Biochemist: This site on ribonuclease H from Hahella chejuensis mixes charged side chains, small hydrophobic patches and exposed backbone. How does a nanobody cover such a surface while compensating polar groups for the water they lose?

The target: MKTVEIYTDGACKKNPGPGGWGAILIYGKNEKEIYGGELDTTNNRMELMAAIEALRALKQGCKVELYTDSQYVRKGITEWMQNWIKKGWRTSGGDPVKNVDLWQALDKERNKHDISWRWVKGHSGHPLNERADELANLGVKEALGETG

The starting nanobody: EVQLVESGGGLVQPGGSLTLSCAASGFTVSSYTMAWYRQAPGKKRELVAGIFRGGFTYYMDSVKGRFTISRDNAKNSVYLQMNSLRAEDTAVYYCARYSPSEGDPNTVEPSWGQGTLVTVSS

Backbone model:
């Protein structure tokens, strides 16, 4: 089983506001770049969307190394989701978890694959995460109607 | 012991060329994502170019077409060929390797060399 490497990033103007997500998928010598945008969103939602859409782009279960600099995604994956799943995706006050729609989508997609999550430290920027940021910004421009 | 030793910096006129070298020891450069960063006075360190384990390369927009990153696996070295240099390219240039951090093997972070100064001045 060959490894797919995935690099993701999200961007958002005026958070909340127009946002975009980008991802790069690498398998051997092959590269695929994807992106999208939304007019009314947040940075955290775009970081989640980037991971969700990248995993959805895989046609079958894969061994995946997924790189992100999102602390929000990191904390969800490493700290929060275990308890959220146990408690039915609700906070202690009984309200749905913030961004629950995307967290549930991410949980569904991640369970299709053998994922090793790689947390990129700081904004020193892994080269391909910087490229994913460029794609996310294309998504912002597309949502604003600025890509001619 | 992991070491990254940059060389090749210097003073050059606008429009000139320089080749930076990064000699690596303690690891195999082809097994890691390697990159060049730069830091101008008073500015944050920024990614310039990267070379992924499989050979795929990345360049920041302002250097595309002017700079080329490469590696020589036999010499265990990474290079940055810089052409058509501009005053704004003046910075300390750092070679970097992305690797697992000491405290958390799932976190990746750059390890830096000492840097080499490039000054582009008329």

Structural biologist: Every structure and binding effect here is computed, not measured. Numbering runs sequentially along each chain, without an antibody scheme. Substituted residues belong to the binder, and their contact partners to the target. Each round modifies the best design so far, the template.

Biochemist: Take Y58R with T107S. In CDR2, Y58 lies against P127, E130 and R131 and hydrogen-bonds to E134; in CDR3, T107 hydrogen-bonds to R74. Is this a weaker or stronger partner?

Structural biologist: Weaker, by prediction, with no reliable pose. Arginine may be uncomfortable beside the target's positive R131.

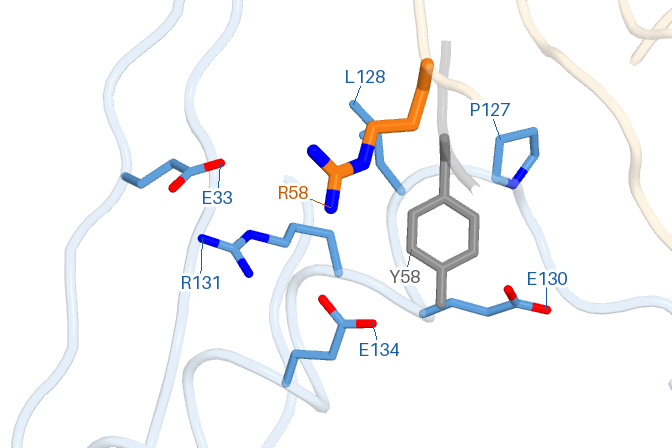
Y58R near target P127, R131 and E134, with the old side chain gray, the new orange and target residues blue. In every panel, a dashed line is a polar contact in that particular model; the discussion ignores those that don't recur across predictions.

Biochemist: What's the likely effect of Y58R with P110I, where the CDR3 proline touches S124?

Structural biologist: A large predicted loss. The new contacts are uncertain, but removing proline could loosen the loop.

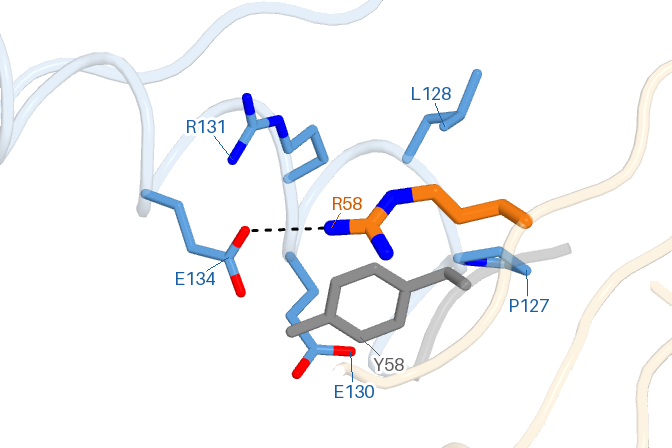
Y58R near target P127, E130, R131 and E134.

Biochemist: CDR3's Y98 covers G125, H126 and P127 and hydrogen-bonds to the S124 and G125 backbone. Is Y98V with P110Y predicted to bind more strongly?

Structural biologist: No, far more weakly, with no dependable placement. Valine may be too short to cover that target loop.

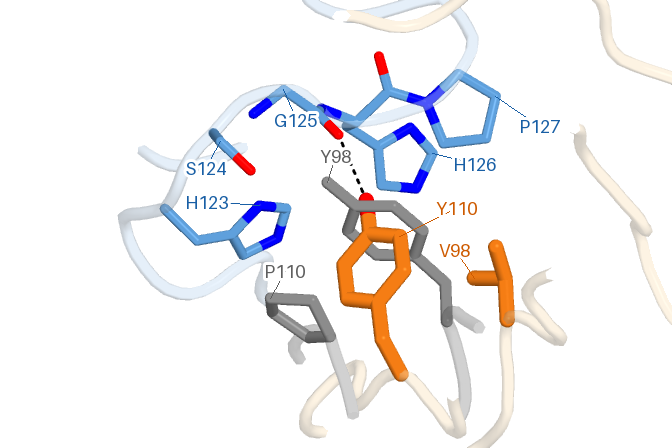
P110Y and Y98V beside target residues H123 through P127.

Biochemist: Consider G50F with E109V. G50 in CDR2 grazes P127, and E109 in CDR3 forms a salt bridge with K121. Weaker or stronger?

Structural biologist: Much weaker in the model, and the pose is unresolved. Phenylalanine may crowd the interface, while valine cannot form a salt bridge.

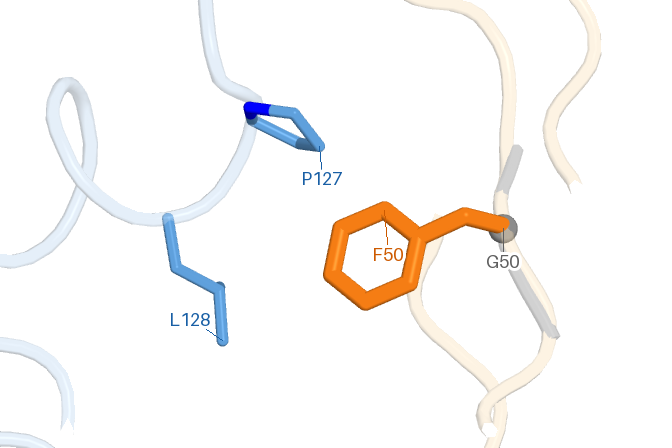
G50F near target P127 and L128, with the old binder superimposed on the new pose.

Biochemist: What should E109Y with P110T do to the stretch contacting K121 and S124?

Structural biologist: Predicted binding drops sharply. Without a trustworthy structure, I can only suspect the lost charge and added flexibility.

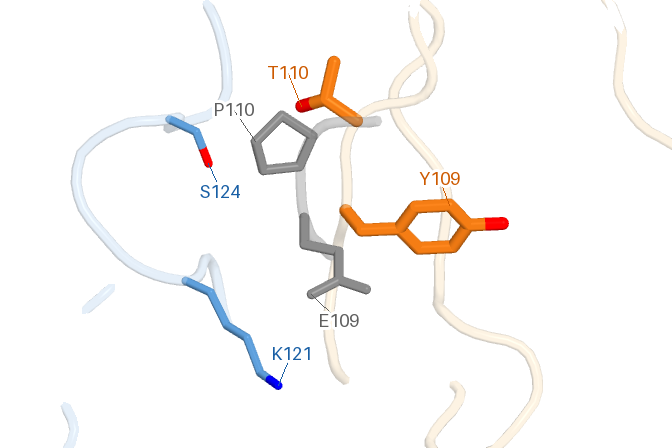
E109Y and P110T beside target K121 and S124.

Biochemist: In CDR2, G54 has no steady partner and F56 rests on E31. Is G54S with F56R expected to bind more strongly?

Structural biologist: No, it appears comparable, so the template stays. S54 brushes G28, and R56 forms salt bridges with E31 and E33. Repulsion from target R131 and loss of binder D104's bridge to R74 may offset them.

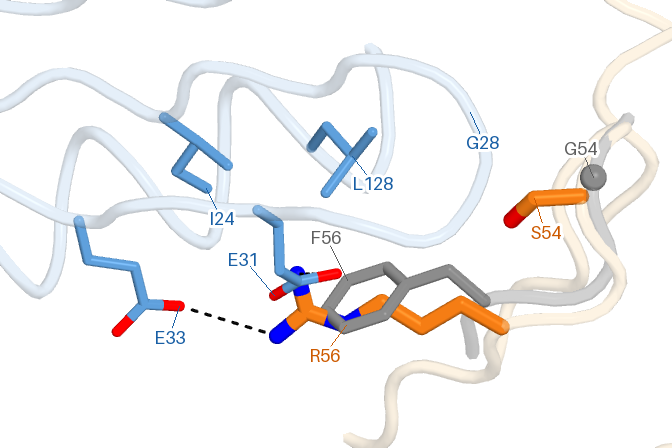
F56R and G54S near target G28, E31 and E33.

Biochemist: Y98H with P105Q changes the tyrosine over G125 through P127 and a CDR3 proline skimming R118. Weaker or stronger?

Structural biologist: Far weaker, the prediction says, and no clear pose emerges. Smaller, more polar histidine may cover the loop poorly.

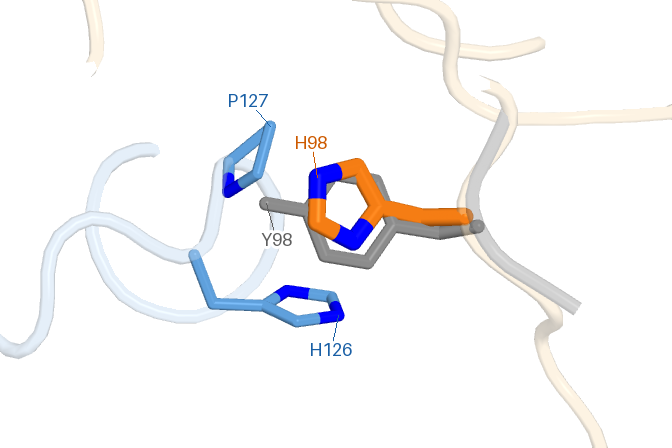
Y98H near target H126 and P127, with the old binder overlaid on the new pose.

Biochemist: CDR2's F52 contacts E5, Y7, I26 and L128. CDR3's N106 hydrogen-bonds to R118 and pairs backbones with W119. What's the likely effect of F52L with N106G?

Structural biologist: A predicted gain, making this the template. L52 keeps I26 and L128, and G106 keeps the backbone bond. Binder Y58 loses its E134 bond, but framework D61 and K64 no longer sit near like charges, which may help.

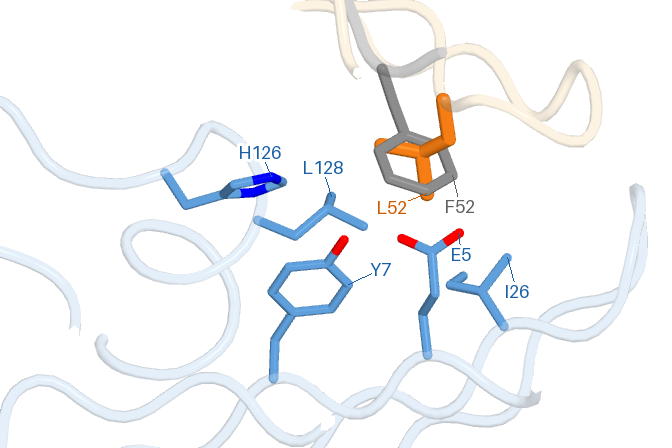
F52L among target E5, Y7, I26 and L128.

Biochemist: L52Y, G106D and V108I revisit both positions and add a CDR3 valine touching Y67, R118 and the W119 backbone. Is binding predicted to strengthen?

Structural biologist: No, it appears weaker, although Y52 hydrogen-bonds to E5, D106 pairs with R118 and I108 adds a backbone bond to K121. Binder R53 loses its E65 bridge, and the new polar contacts may not repay the cost of shedding water.

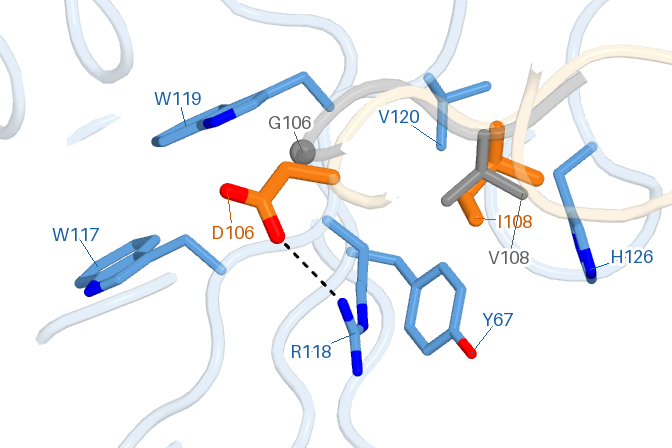
V108I and G106D near target Y67, R118 and W119.

Biochemist: Now L52M, Y98W and G106N. L52 touches I26 and L128, Y98 covers G125 through P127, and G106 pairs with W119. Weaker or stronger?

Structural biologist: Much stronger, as modelled, and all three enter the template. M52 contacts P127 and L128, and N106 regains R118. W98 gives up a backbone hydrogen bond but extends over V120 and S124. Its broader ring plausibly buries more surface, though its contribution isn't isolated.

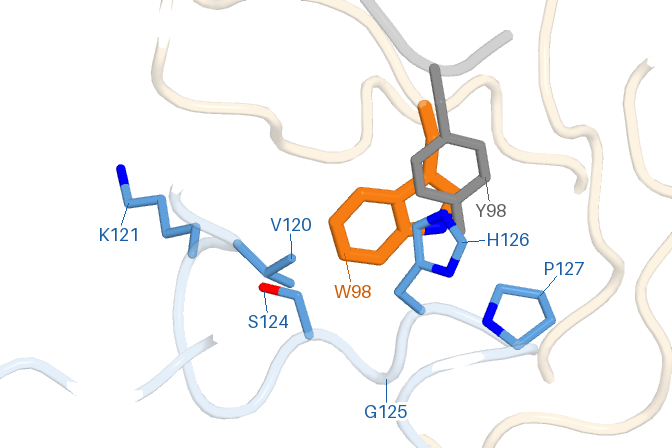
Y98W against target V120 and S124 through P127.

Biochemist: R53S with W98Y changes that tryptophan and the CDR2 arginine bridging to E5 and E65. What's the likely effect?

Structural biologist: A large computed loss. S53 only grazes E5, while Y98 recovers the G125 hydrogen bond but covers less. That fits broad packing mattering more than this bond.

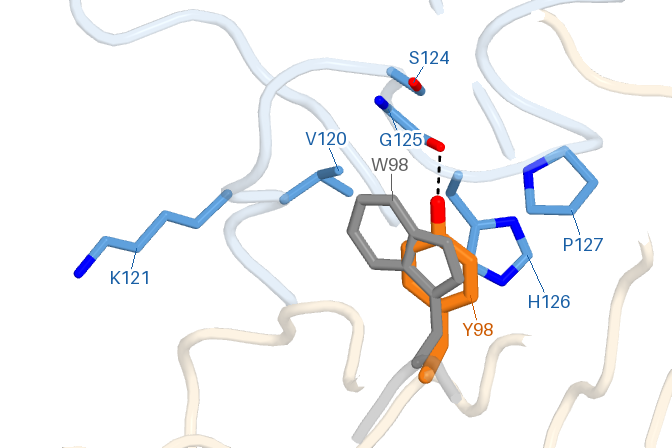
W98Y against target V120 and S124 through P127.

Biochemist: With W98 on that loop, N106 bonded to R118 and V108 against Y67 and V120, are W98Y, N106D and V108I predicted to tighten binding?

Structural biologist: No, they appear to weaken it greatly. D106 gains a salt bridge to R118, but I108 trades Y67 and V120 for R118, and Y98 again covers less. Lost packing may outweigh the charge pair.

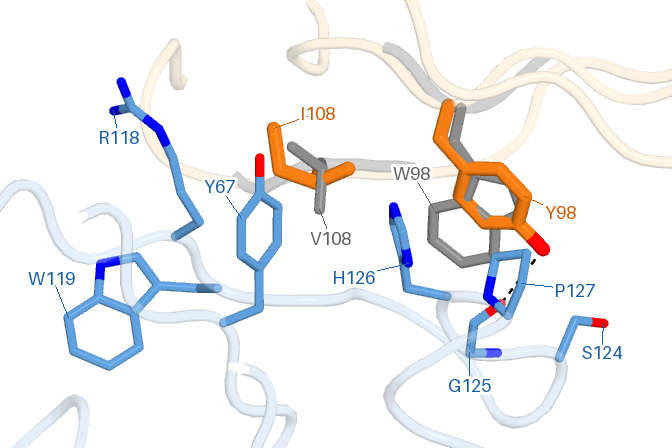
W98Y and V108I near target Y67, R118, W119 and H126.

Biochemist: M52I with N106V alters the methionine on P127 and L128 and the asparagine on R118. A weaker or stronger partner?

Structural biologist: Predicted to be weaker. I52 exchanges P127 for I26; V106 leans on W119, keeping the backbone bond but losing the one to R118. Side chains branching near the backbone may fit less well here.

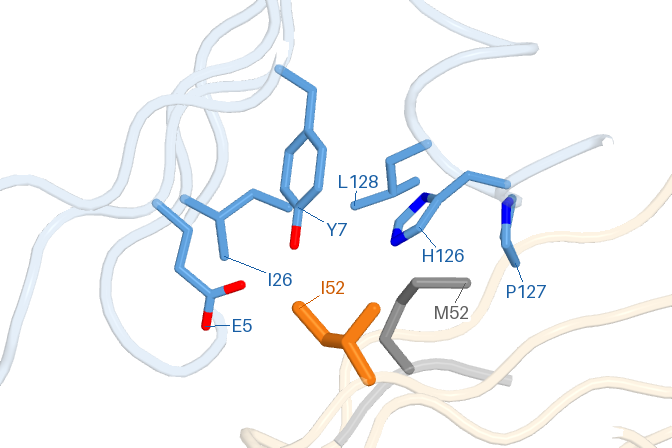
M52I near target I26, P127 and L128.

Biochemist: What's expected from Y58R with N106G, given Y58's contacts along the P127 to E134 helix and N106's bond to R118?

Structural biologist: A modelled loss. R58 finds a salt bridge with E33 but sits near R131, and G106 retains only the backbone bond. Repulsion may contribute, as may binder V108 losing its bond to K121.

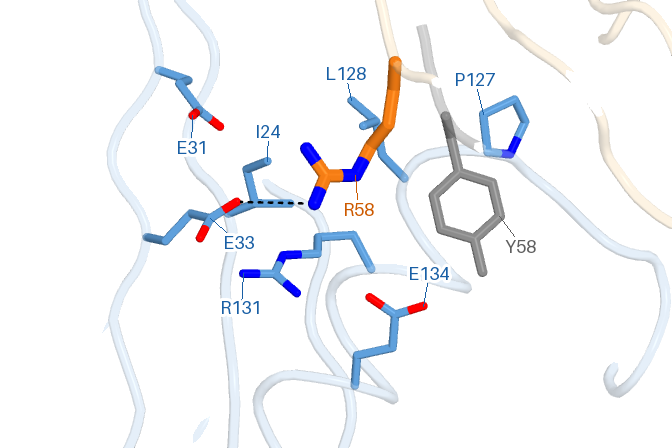
Y58R near target E33, L128 and R131.

Biochemist: R53 pairs with E5 and E65, and F56 rests on E31. Is R53S with F56L predicted to bind more strongly?

Structural biologist: Yes, it appears so, and it becomes the template. S53 has no steady contact, while L56 settles on I26, perhaps a better hydrophobic match. Those salt bridges seem dispensable here, hinting at W98Y in the earlier loss with R53S.

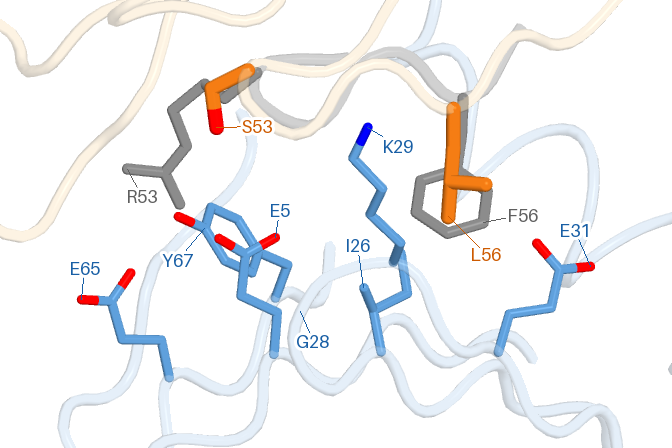
F56L and R53S near target E5, I26, E31 and E65.

Biochemist: P105 skims R118, and N106 hydrogen-bonds to it. Does P105W with N106W make a weaker or stronger partner?

Structural biologist: Weaker, as computed. W105 still only brushes R118, while W106 lies against it and keeps the W119 backbone bond. The extra bulk may not repay the lost R118 hydrogen bond and binder E109's lost packing against K121.

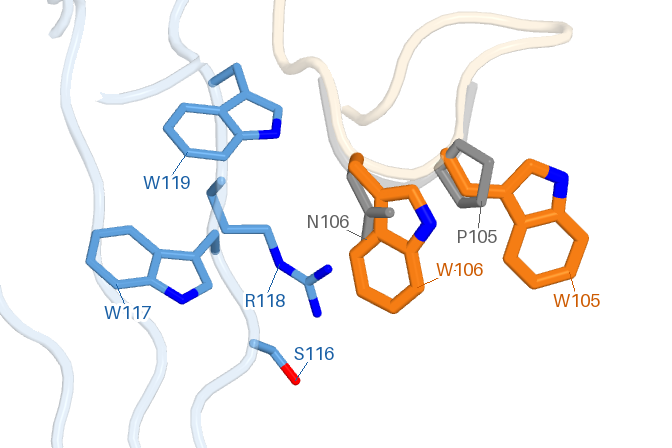
N106W and P105W near target R118 and W119.

Biochemist: T33 in CDR1 lies against H126 and P127, and G54 skims K29. What's the likely effect of T33H with G54E?

Structural biologist: A large predicted loss. H33 hydrogen-bonds to E5 and Y7 but leaves P127. E54 approaches the target's E5, probably repelling it, and binder L56 loses I26.

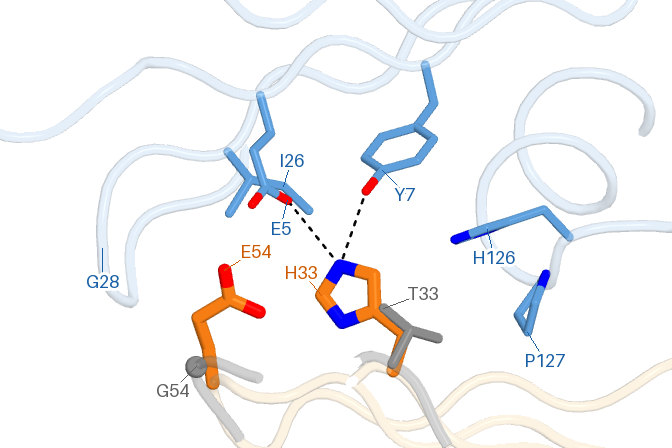
T33H and G54E near target E5, Y7, H126 and P127.

Biochemist: Y58 touches P127 and R131 and bonds to E134; T107 touches K121 and bonds to R74. Is Y58E with T107M predicted to bind more strongly?

Structural biologist: No, it appears to bind more weakly. M107 rests on W119 and K121, but both hydrogen bonds are gone. E58 sits near the acidic E31 and E33. With R131 also nearby, either charge seems to meet repulsion here.

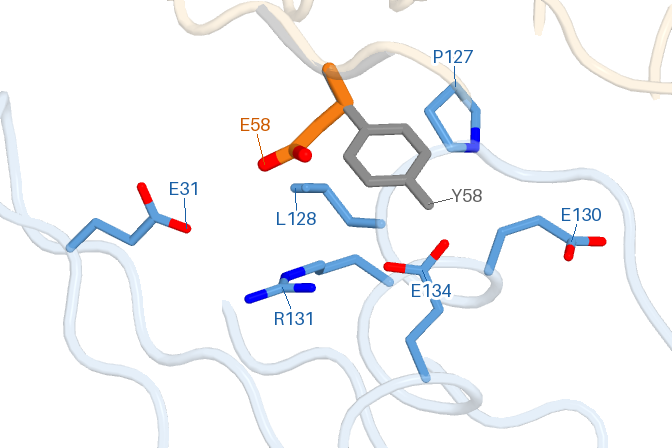
Y58E near target E31, L128, R131 and E134.

Biochemist: G50 grazes P127, and W98 spans V120 and G125 through P127. Is G50L with W98T weaker or stronger?

Structural biologist: Far weaker, by prediction, with no settled pose. Threonine probably cannot replace the broad ring, and leucine may crowd P127.

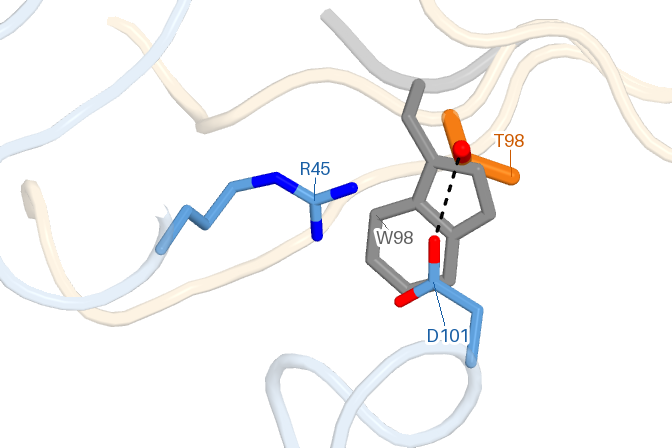
W98T with target R45 and D101, the old binder superimposed on the new pose.

Biochemist: Which design comes out best across the rounds?

Structural biologist: The one carrying F52M, R53S, F56L and Y98W, predicted to bind far better than the start, with a confidently modelled interface.

Its sequence: EVQLVESGGGLVQPGGSLTLSCAASGFTVSSYTMAWYRQAPGKKRELVAGIMSGGLTYYMDSVKGRFTISRDNAKNSVYLQMNSLRAEDTAVYYCARWSPSEGDPNTVEPSWGQGTLVTVSS

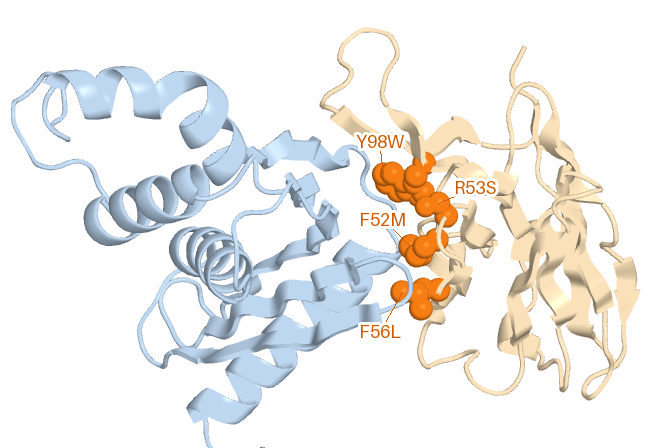
The final complex, with the target pale blue, the binder pale orange and the side chains that differ from the start as orange spheres.

Biochemist: So what does this target want from a binder?

Structural biologist: The predictions favor broad packing around target G125 to L128: tryptophan at binder position 98, flexible methionine at 52 and neutral tyrosine at 58, with leucine at 56 reaching I26. They also favor keeping the CDR3 stretch where N106 and V108 pair with the target's backbone, E109 bridges to K121 and P110 may stiffen the loop.

They disfavor smaller side chains at 98, bulk at 50, either charge at 58 and acidic groups near target E5. Added salt bridges never come with a predicted gain. Because substitutions always come in groups, each preference remains an inference.